The target is polyhydroxyalkanoic acid synthase from Alphaproteobacteria.

Target sequence: MAKPLVVVIPHQLGLAEAHRRLDGGIGEAKALLQKAGLSMADASWEGERLSFVVGALNQKVDGHIDVAEDTVRVEVNLPRILSLFASKVQQVIGHNGTKLLTKK

Starting minibinder: SEEELKRRLRRRYKRMARRVRRSLDRAIRRAEEKGDPKSREKARRLRELREQLSDLERDFRENEGRLSVNQIRFYIKALKAMRKARRSILAQ

Modelled complex:
Amino acid sequence: MAKPLVVVIPHQLGLAEAHRRLDGGIGEAKALLQKAGLSMADASWEGERLSFVVGALNQKVDGHIDVAEDTVRVEVNLPRILSLFASKVQQVIGHNGTKLLTKK
Amino acid sequence: SEEELKRRLRRRYKRMARRVRRSLDRAIRRAEEKGDPKSREKARRLRELREQLSDLERDFRENEGRLSVNQIRFYIKALKAMRKARRSILAQ
């Protein structure tokens, strides 16, 4: 029922490199979630879409990341009990996503 | 001990949830008594927040026996966020 949270992150890496960086970042993302009292139950690729499930407040928060040549689009379905954290979630995704997807 | 810390955190959560609920109920009643358009909008937002609190309380009740320390702390953070949201709505 709640509308998904969407964050679009531009990049200059191209599709293959952006995919590699996202895939390589799953472990670090899982560690960050665990420190916050959350968990990542699943993460899997279907083509250029990374689908994921995060456990929060014993709720399943699902979403996906679509990788394109010059953008990455993150979509998260926040349950109602987590909607108060929407701005913080958006900030964290945008910050860490930009950091991950910026050329050195 | 870890089990004693969990019991203490659960008690803190329950006290805080009760206080937040009472504060929301009073704020809603006060806003509805005023009846002007701004107060009615505040009451609507506060009622929405109270529903979010009910969801949180149900989830905690269903799972409290198997929560880790960090998980219980996350529920407390959620209550603090609701308290902050209540204050923000009232400050409008």

The structures and binding effects here are all model predictions, so experiments might show something different.

The first round makes one mutation in the binder, Y75M, and the predicted outcome for binding is a decline. In the starting design, which is our reference until something improves on it, Tyr75 sits on helix 3 and rests against the target's Leu57. With methionine there, the binder cannot be placed on the target with confidence, so there are no new contacts to inspect. Tyr75 stays.

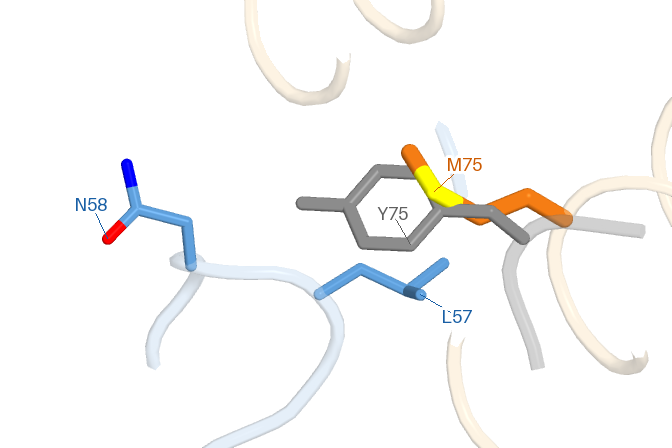
The Y75M site beside target Leu57 and Asn58, with the old side chain in gray, the new one in orange and the target's residues in blue. Throughout, dashed lines are the polar contacts of just the one model drawn; the text goes by what most predictions agree on, which may be fewer bonds.

After Y75L, predicted binding of the target deteriorates. Again no reliable complex emerges. Both leucine and methionine are hydrophobic, so greasiness alone seems insufficient opposite target Leu57. The tyrosine's flat ring or its hydroxyl may be what matters, though these mutations cannot separate the two.

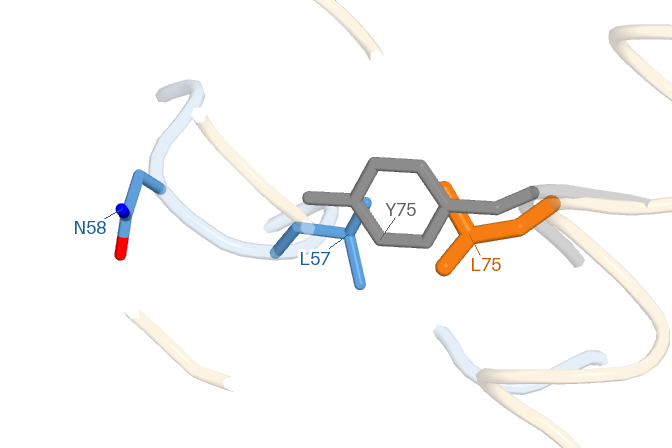
The Y75L mutation, with target Leu57 and Asn58.

Looking at A81E, the computed verdict on binding is neutral. Binder Ala81, further along helix 3, touches the target's Phe85, and glutamate does the same. Its methylenes may stand in for the alanine methyl while the charge stays in solvent. With nothing gained, the reference keeps alanine.

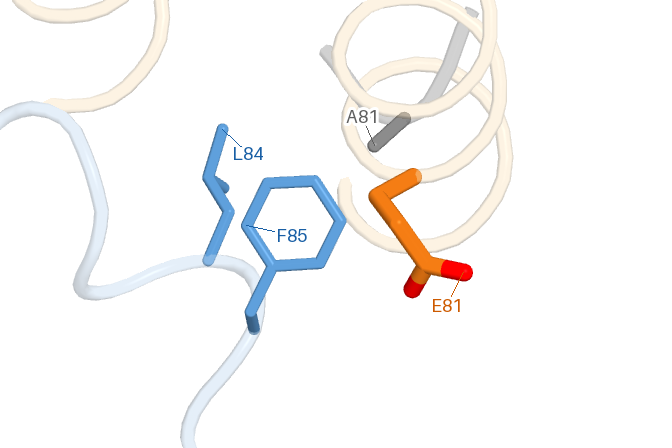
The A81E mutation, with target Leu84 and Phe85.

Relative to the reference, F74L leaves the predicted association essentially unaltered. Phe74 on helix 3 lies against four hydrophobic target residues, Leu38, Leu57, Leu82 and Phe85. Leucine reaches only Leu57, and binder Leu56 loses its own contact with that residue. I would expect such a loss of packing to cost something, so the contacts do not explain this result. Phe74 is retained.

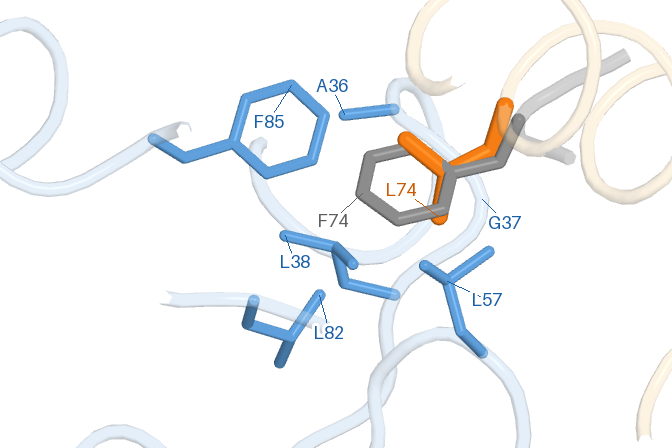
The F74L site among target Ala36, Gly37, Leu38, Leu57, Leu82 and Phe85.

In the presence of D55Y, modelled binding appears diminished. Asp55, on the binder's helix 2, forms a salt bridge with target Arg80 and leans on target Ile81. Tyrosine removes the charge and adds a bulky ring, and the resulting binding mode is too uncertain to read. Either change could be responsible.

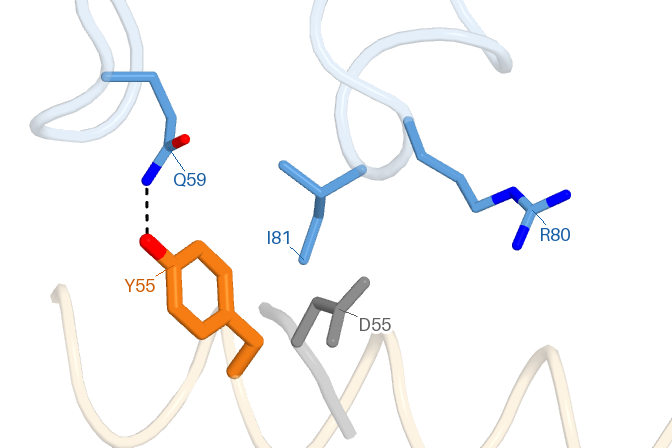
The D55Y mutation, with target Gln59, Arg80 and Ile81.

The next round brings D55N, and the expected result is a drop in binding. Here too the binder finds no dependable position on the target. Asparagine is nearly the size and shape of aspartate but neutral, so the simplest reading of both mutations is that this reference depends on a negative charge facing target Arg80. Asp55 stays.

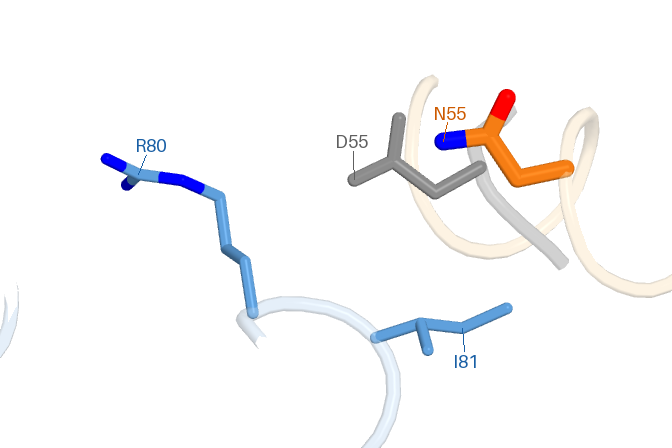
The D55N mutation, with target Arg80 and Ile81.

After D59W, predicted binding improves greatly. Asp59 on helix 2 only grazes the target's Leu57, Asn58, Gln59 and Ile81, whereas tryptophan packs against all four. The broad indole can cover both aliphatic side chains and the flat faces of amides, so it probably buries a surface that the short, charged aspartate leaves open. There are adjustments elsewhere: binder Gln52 picks up target Ile81 as Asp55 lets go of it, and binder Ala81 now reaches target Leu84. This design becomes the reference.

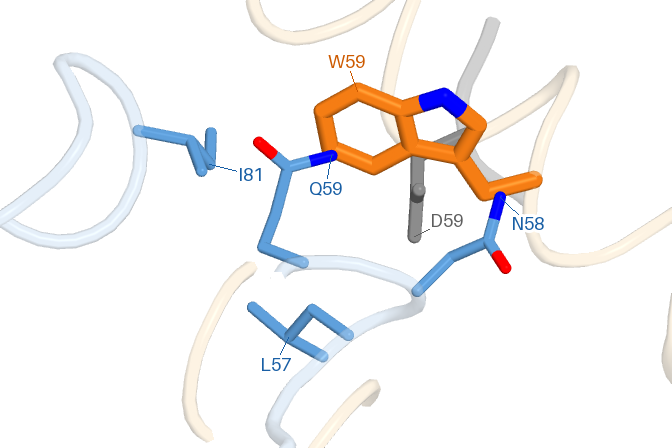
The D59W site with target Leu57, Asn58, Gln59 and Ile81.

For A81S, the predicted verdict is unfavorable. In the new reference, binder Ala81 touches both Leu84 and Phe85 of the target, and serine keeps only Phe85. A hydroxyl so close to the backbone may be hard to solvate beside these nonpolar residues. Glutamate is tolerated in the starting design, but there the position has no Leu84 contact to lose.

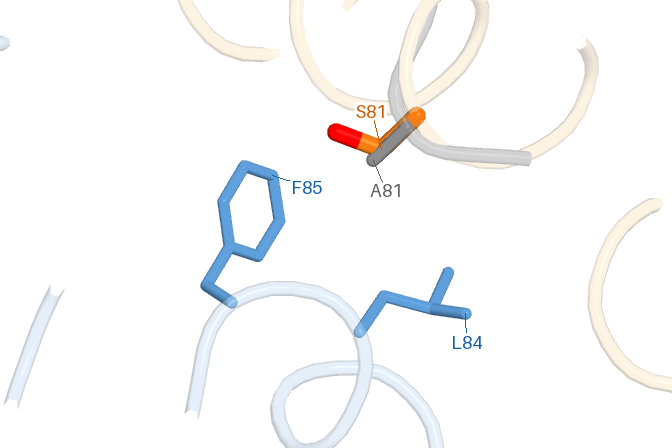
The A81S mutation, with target Leu84 and Phe85.

Compared with the reference, A78G sharply weakens the modelled association. The methyl of Ala78, on helix 3, sits against target Phe85, and glycine leaves that ring almost untouched. Glycine also favors helices much less than alanine does, so the large penalty may combine a gap in the interface with a less stable binding helix.

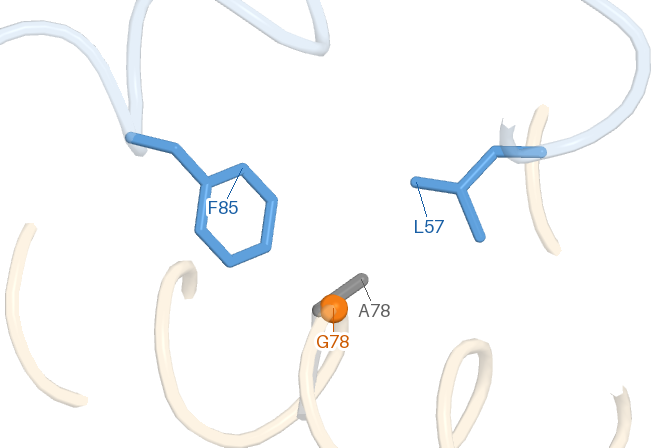
The A78G mutation, with target Leu57 and Phe85.

With W59M in place, computed binding appears reduced. Methionine merely brushes target Leu57, Asn58, Gln59 and Ile81, much like the original aspartate. The contacts of binder Gln52 with target Ile81 and binder Ala81 with target Leu84 also disappear, and a new hydrogen bond from Gln52 to the backbone of target Arg80 does not make up the difference. This suggests that the area of the indole matters, beyond simply removing a charge. Trp59 stays.

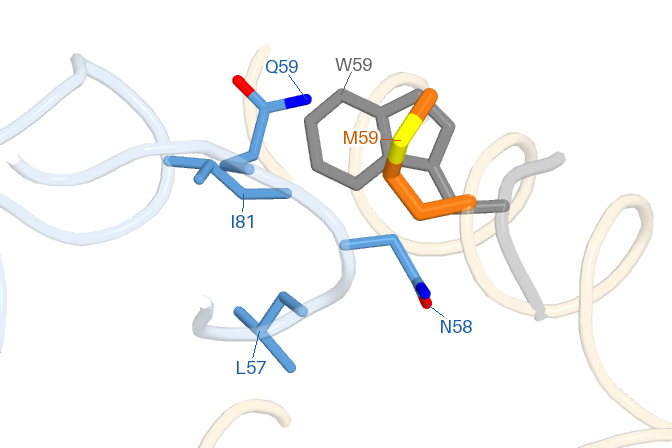
The W59M site with target Leu57, Asn58, Gln59 and Ile81.

The binder next receives Q52E, and the prediction is no real change in binding. Gln52 on helix 2 contacts target Ile81, while glutamate lies against target Arg80 instead. One might expect a salt bridge from that pairing, but only packing appears. It looks like an even trade, and the mutation is not carried forward.

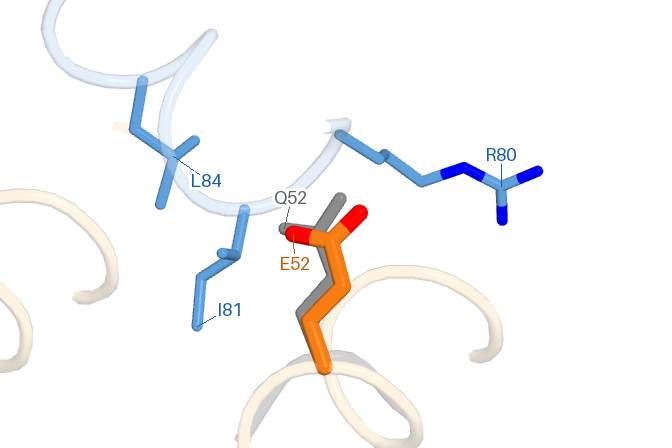
The Q52E mutation, with target Arg80, Ile81 and Leu84.

Following A78V, binding is predicted to improve. Where the binder's alanine meets only target Phe85, valine meets Leu57, Ile81 and Phe85, although binder Phe74 gives up its contact with Phe85. Glycine, alanine and valine now form a consistent series, in which more nonpolar bulk seems to fill the space between these target residues better. Val78 joins Trp59 in the reference.

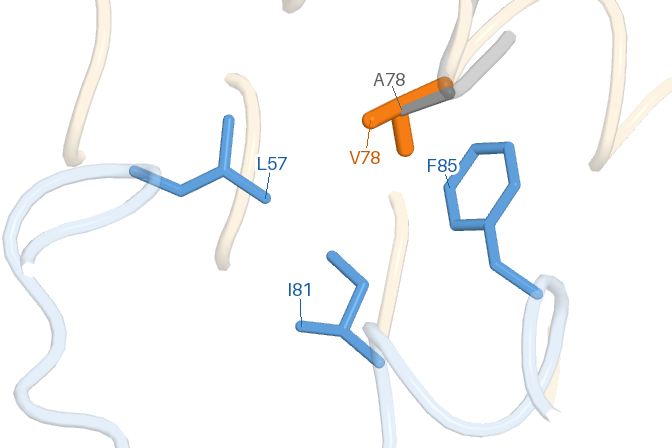
The A78V site with target Leu57, Ile81 and Phe85.

Turning to A81M, the modelled verdict is unfavorable. Methionine touches target Leu84 and Phe85 just as alanine does, and binder Phe74 even regains Phe85, so the contacts offer no explanation. Ordering a long, flexible side chain where a methyl already does the job might carry a cost, but that is a guess. Ala81 remains.

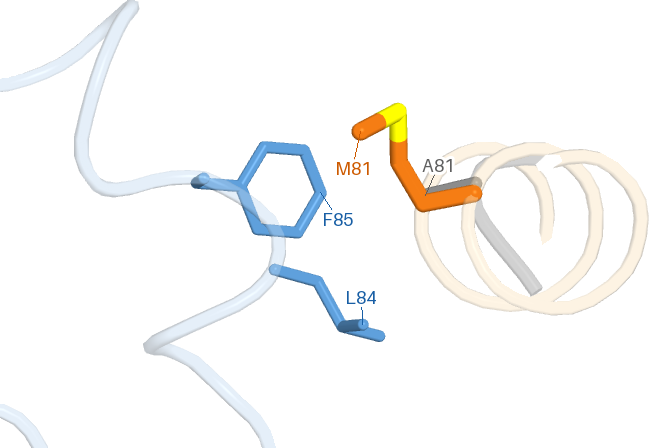
The A81M mutation, with target Leu84 and Phe85.

Against the reference, Q52M strengthens the predicted association. The binder's glutamine contacts target Ile81, whereas methionine spans both Arg80 and Ile81, and binder Phe74 recovers target Phe85. A flexible nonpolar chain plausibly suits the aliphatic stem of the arginine and the neighboring isoleucine, of which glutamine and glutamate each engage only one. Met52 is carried forward with Trp59 and Val78.

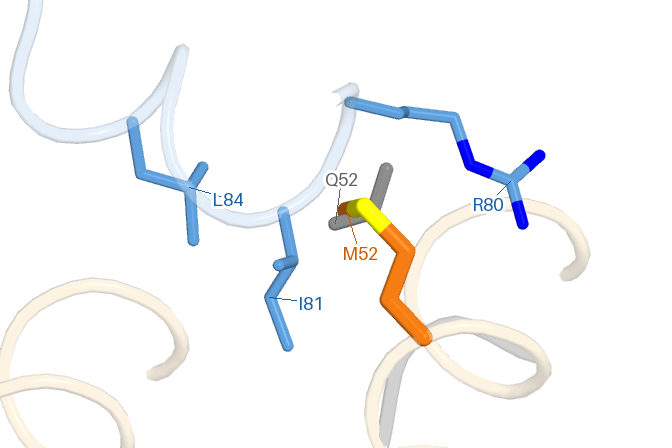
The Q52M mutation, with target Arg80, Ile81 and Leu84.

In the presence of F74Y, predicted binding appears diminished. Tyrosine keeps the phenylalanine's contacts with target Leu38, Leu57 and Leu82 but loses Phe85, which binder Lys77 now touches. The added hydroxyl is probably unwelcome in this hydrophobic cluster. Given that leucine is tolerated in the starting design, the site may accept a smaller nonpolar group more readily than a longer, more polar one. Phe74 stays.

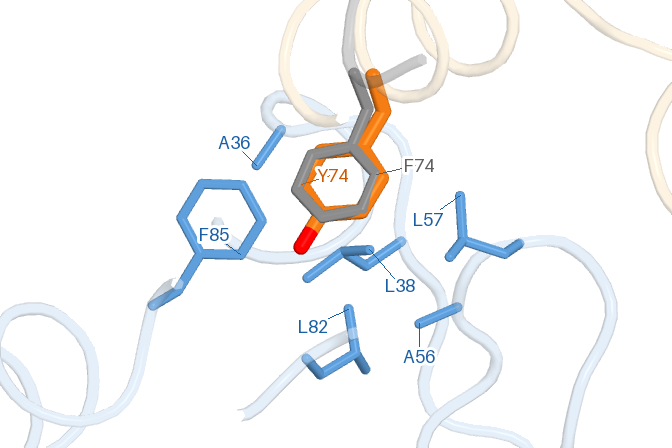
The F74Y site among target Ala36, Leu38, Ala56, Leu57, Leu82 and Phe85.

Another round introduces K77S, and the computed outcome is essentially unchanged binding. Lys77 on helix 3 makes only glancing contact with target Phe85, as does serine. Binder Leu49 gains a contact with target Leu84, to no evident benefit. Position 77 seems peripheral, and the reference keeps its lysine.

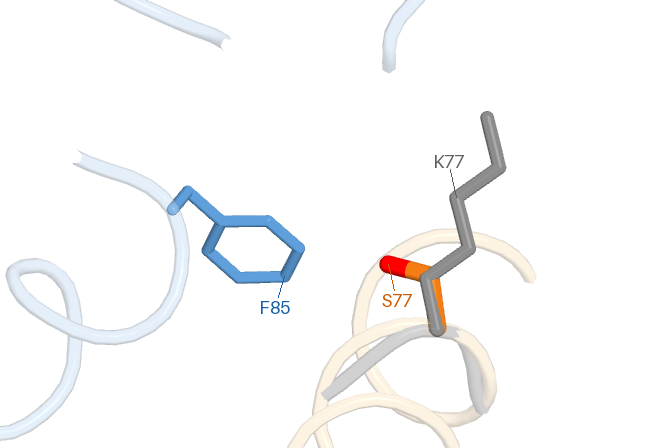
The K77S mutation, with target Phe85.

After M82T, modelled binding deteriorates. Met82 on helix 3 rests on target Ile81, while the shorter threonine hardly reaches Ile81 or Leu84. Binder Asn70 also loses its packing against target Lys35, and Phe74 loses target Phe85. In exchange, binder Leu49 meets target Leu84, Asn63 meets target Asn58, and Tyr75 hydrogen bonds to the backbone of target Leu57. These gains apparently cannot replace the methionine's nonpolar reach, though with so much shifting the cause is uncertain. Met82 is retained.

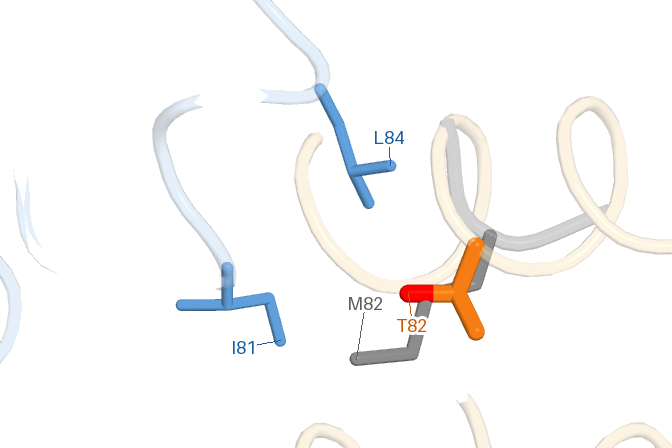
The M82T mutation, with target Ile81 and Leu84.

The best design overall is Q52M+D59W+A78V, which is predicted to bind far better than the starting design and has a confidently modelled interface.

Final sequence: SEEELKRRLRRRYKRMARRVRRSLDRAIRRAEEKGDPKSREKARRLRELREMLSDLERWFRENEGRLSVNQIRFYIKVLKAMRKARRSILAQ

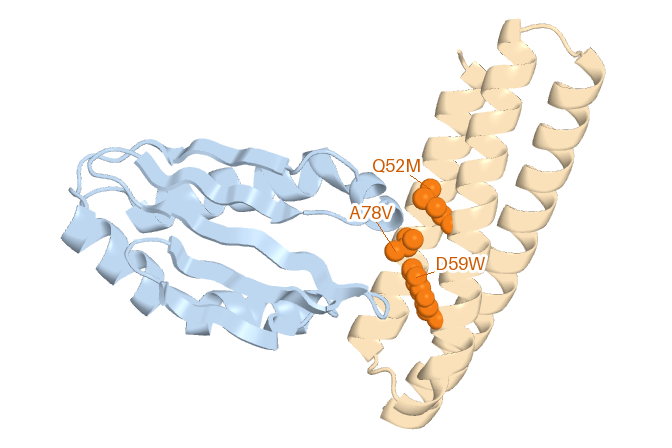
The whole final complex, with the target in pale blue, the binder in pale orange and the side chains of Q52M+D59W+A78V as orange spheres.

What the predictions favor against this target is a pair of helices covering the hydrophobic surface around its Leu57, Ile81 and Phe85. On the binder's helix 2, the largest gain comes from a broad aromatic at position 59, where tryptophan covers target Leu57 through Gln59 along with Ile81. A long nonpolar side chain at 52 spans target Arg80 and Ile81, and Leu56 packs between these two binder positions. On helix 3, the preference is for a compact, branched hydrophobe at 78, tyrosine at 75, a small alanine at 81 and the reach of methionine at 82. Position 74 does best when nonpolar, with phenylalanine making the fuller set of contacts.

At the edge of this patch, the predictions favor negative charge near target Arg80. Binder Glu48 and Glu51 make the salt bridges in the final complex. Asp55 is no longer among the main contacts there, but both of its replacements harm the starting design. At the other end, binder Asn70 hydrogen bonds to the backbone of target Lys35 and Gln71 rests on target Gly37, though no mutation tests either.

The changes to avoid, as modelled, are trading the rings at 59 or 75 for nonaromatic chains, neutralizing Asp55, putting hydroxyl-bearing residues at 74, 81 or 82, enlarging Ala81 to methionine and, above all, placing glycine at 78.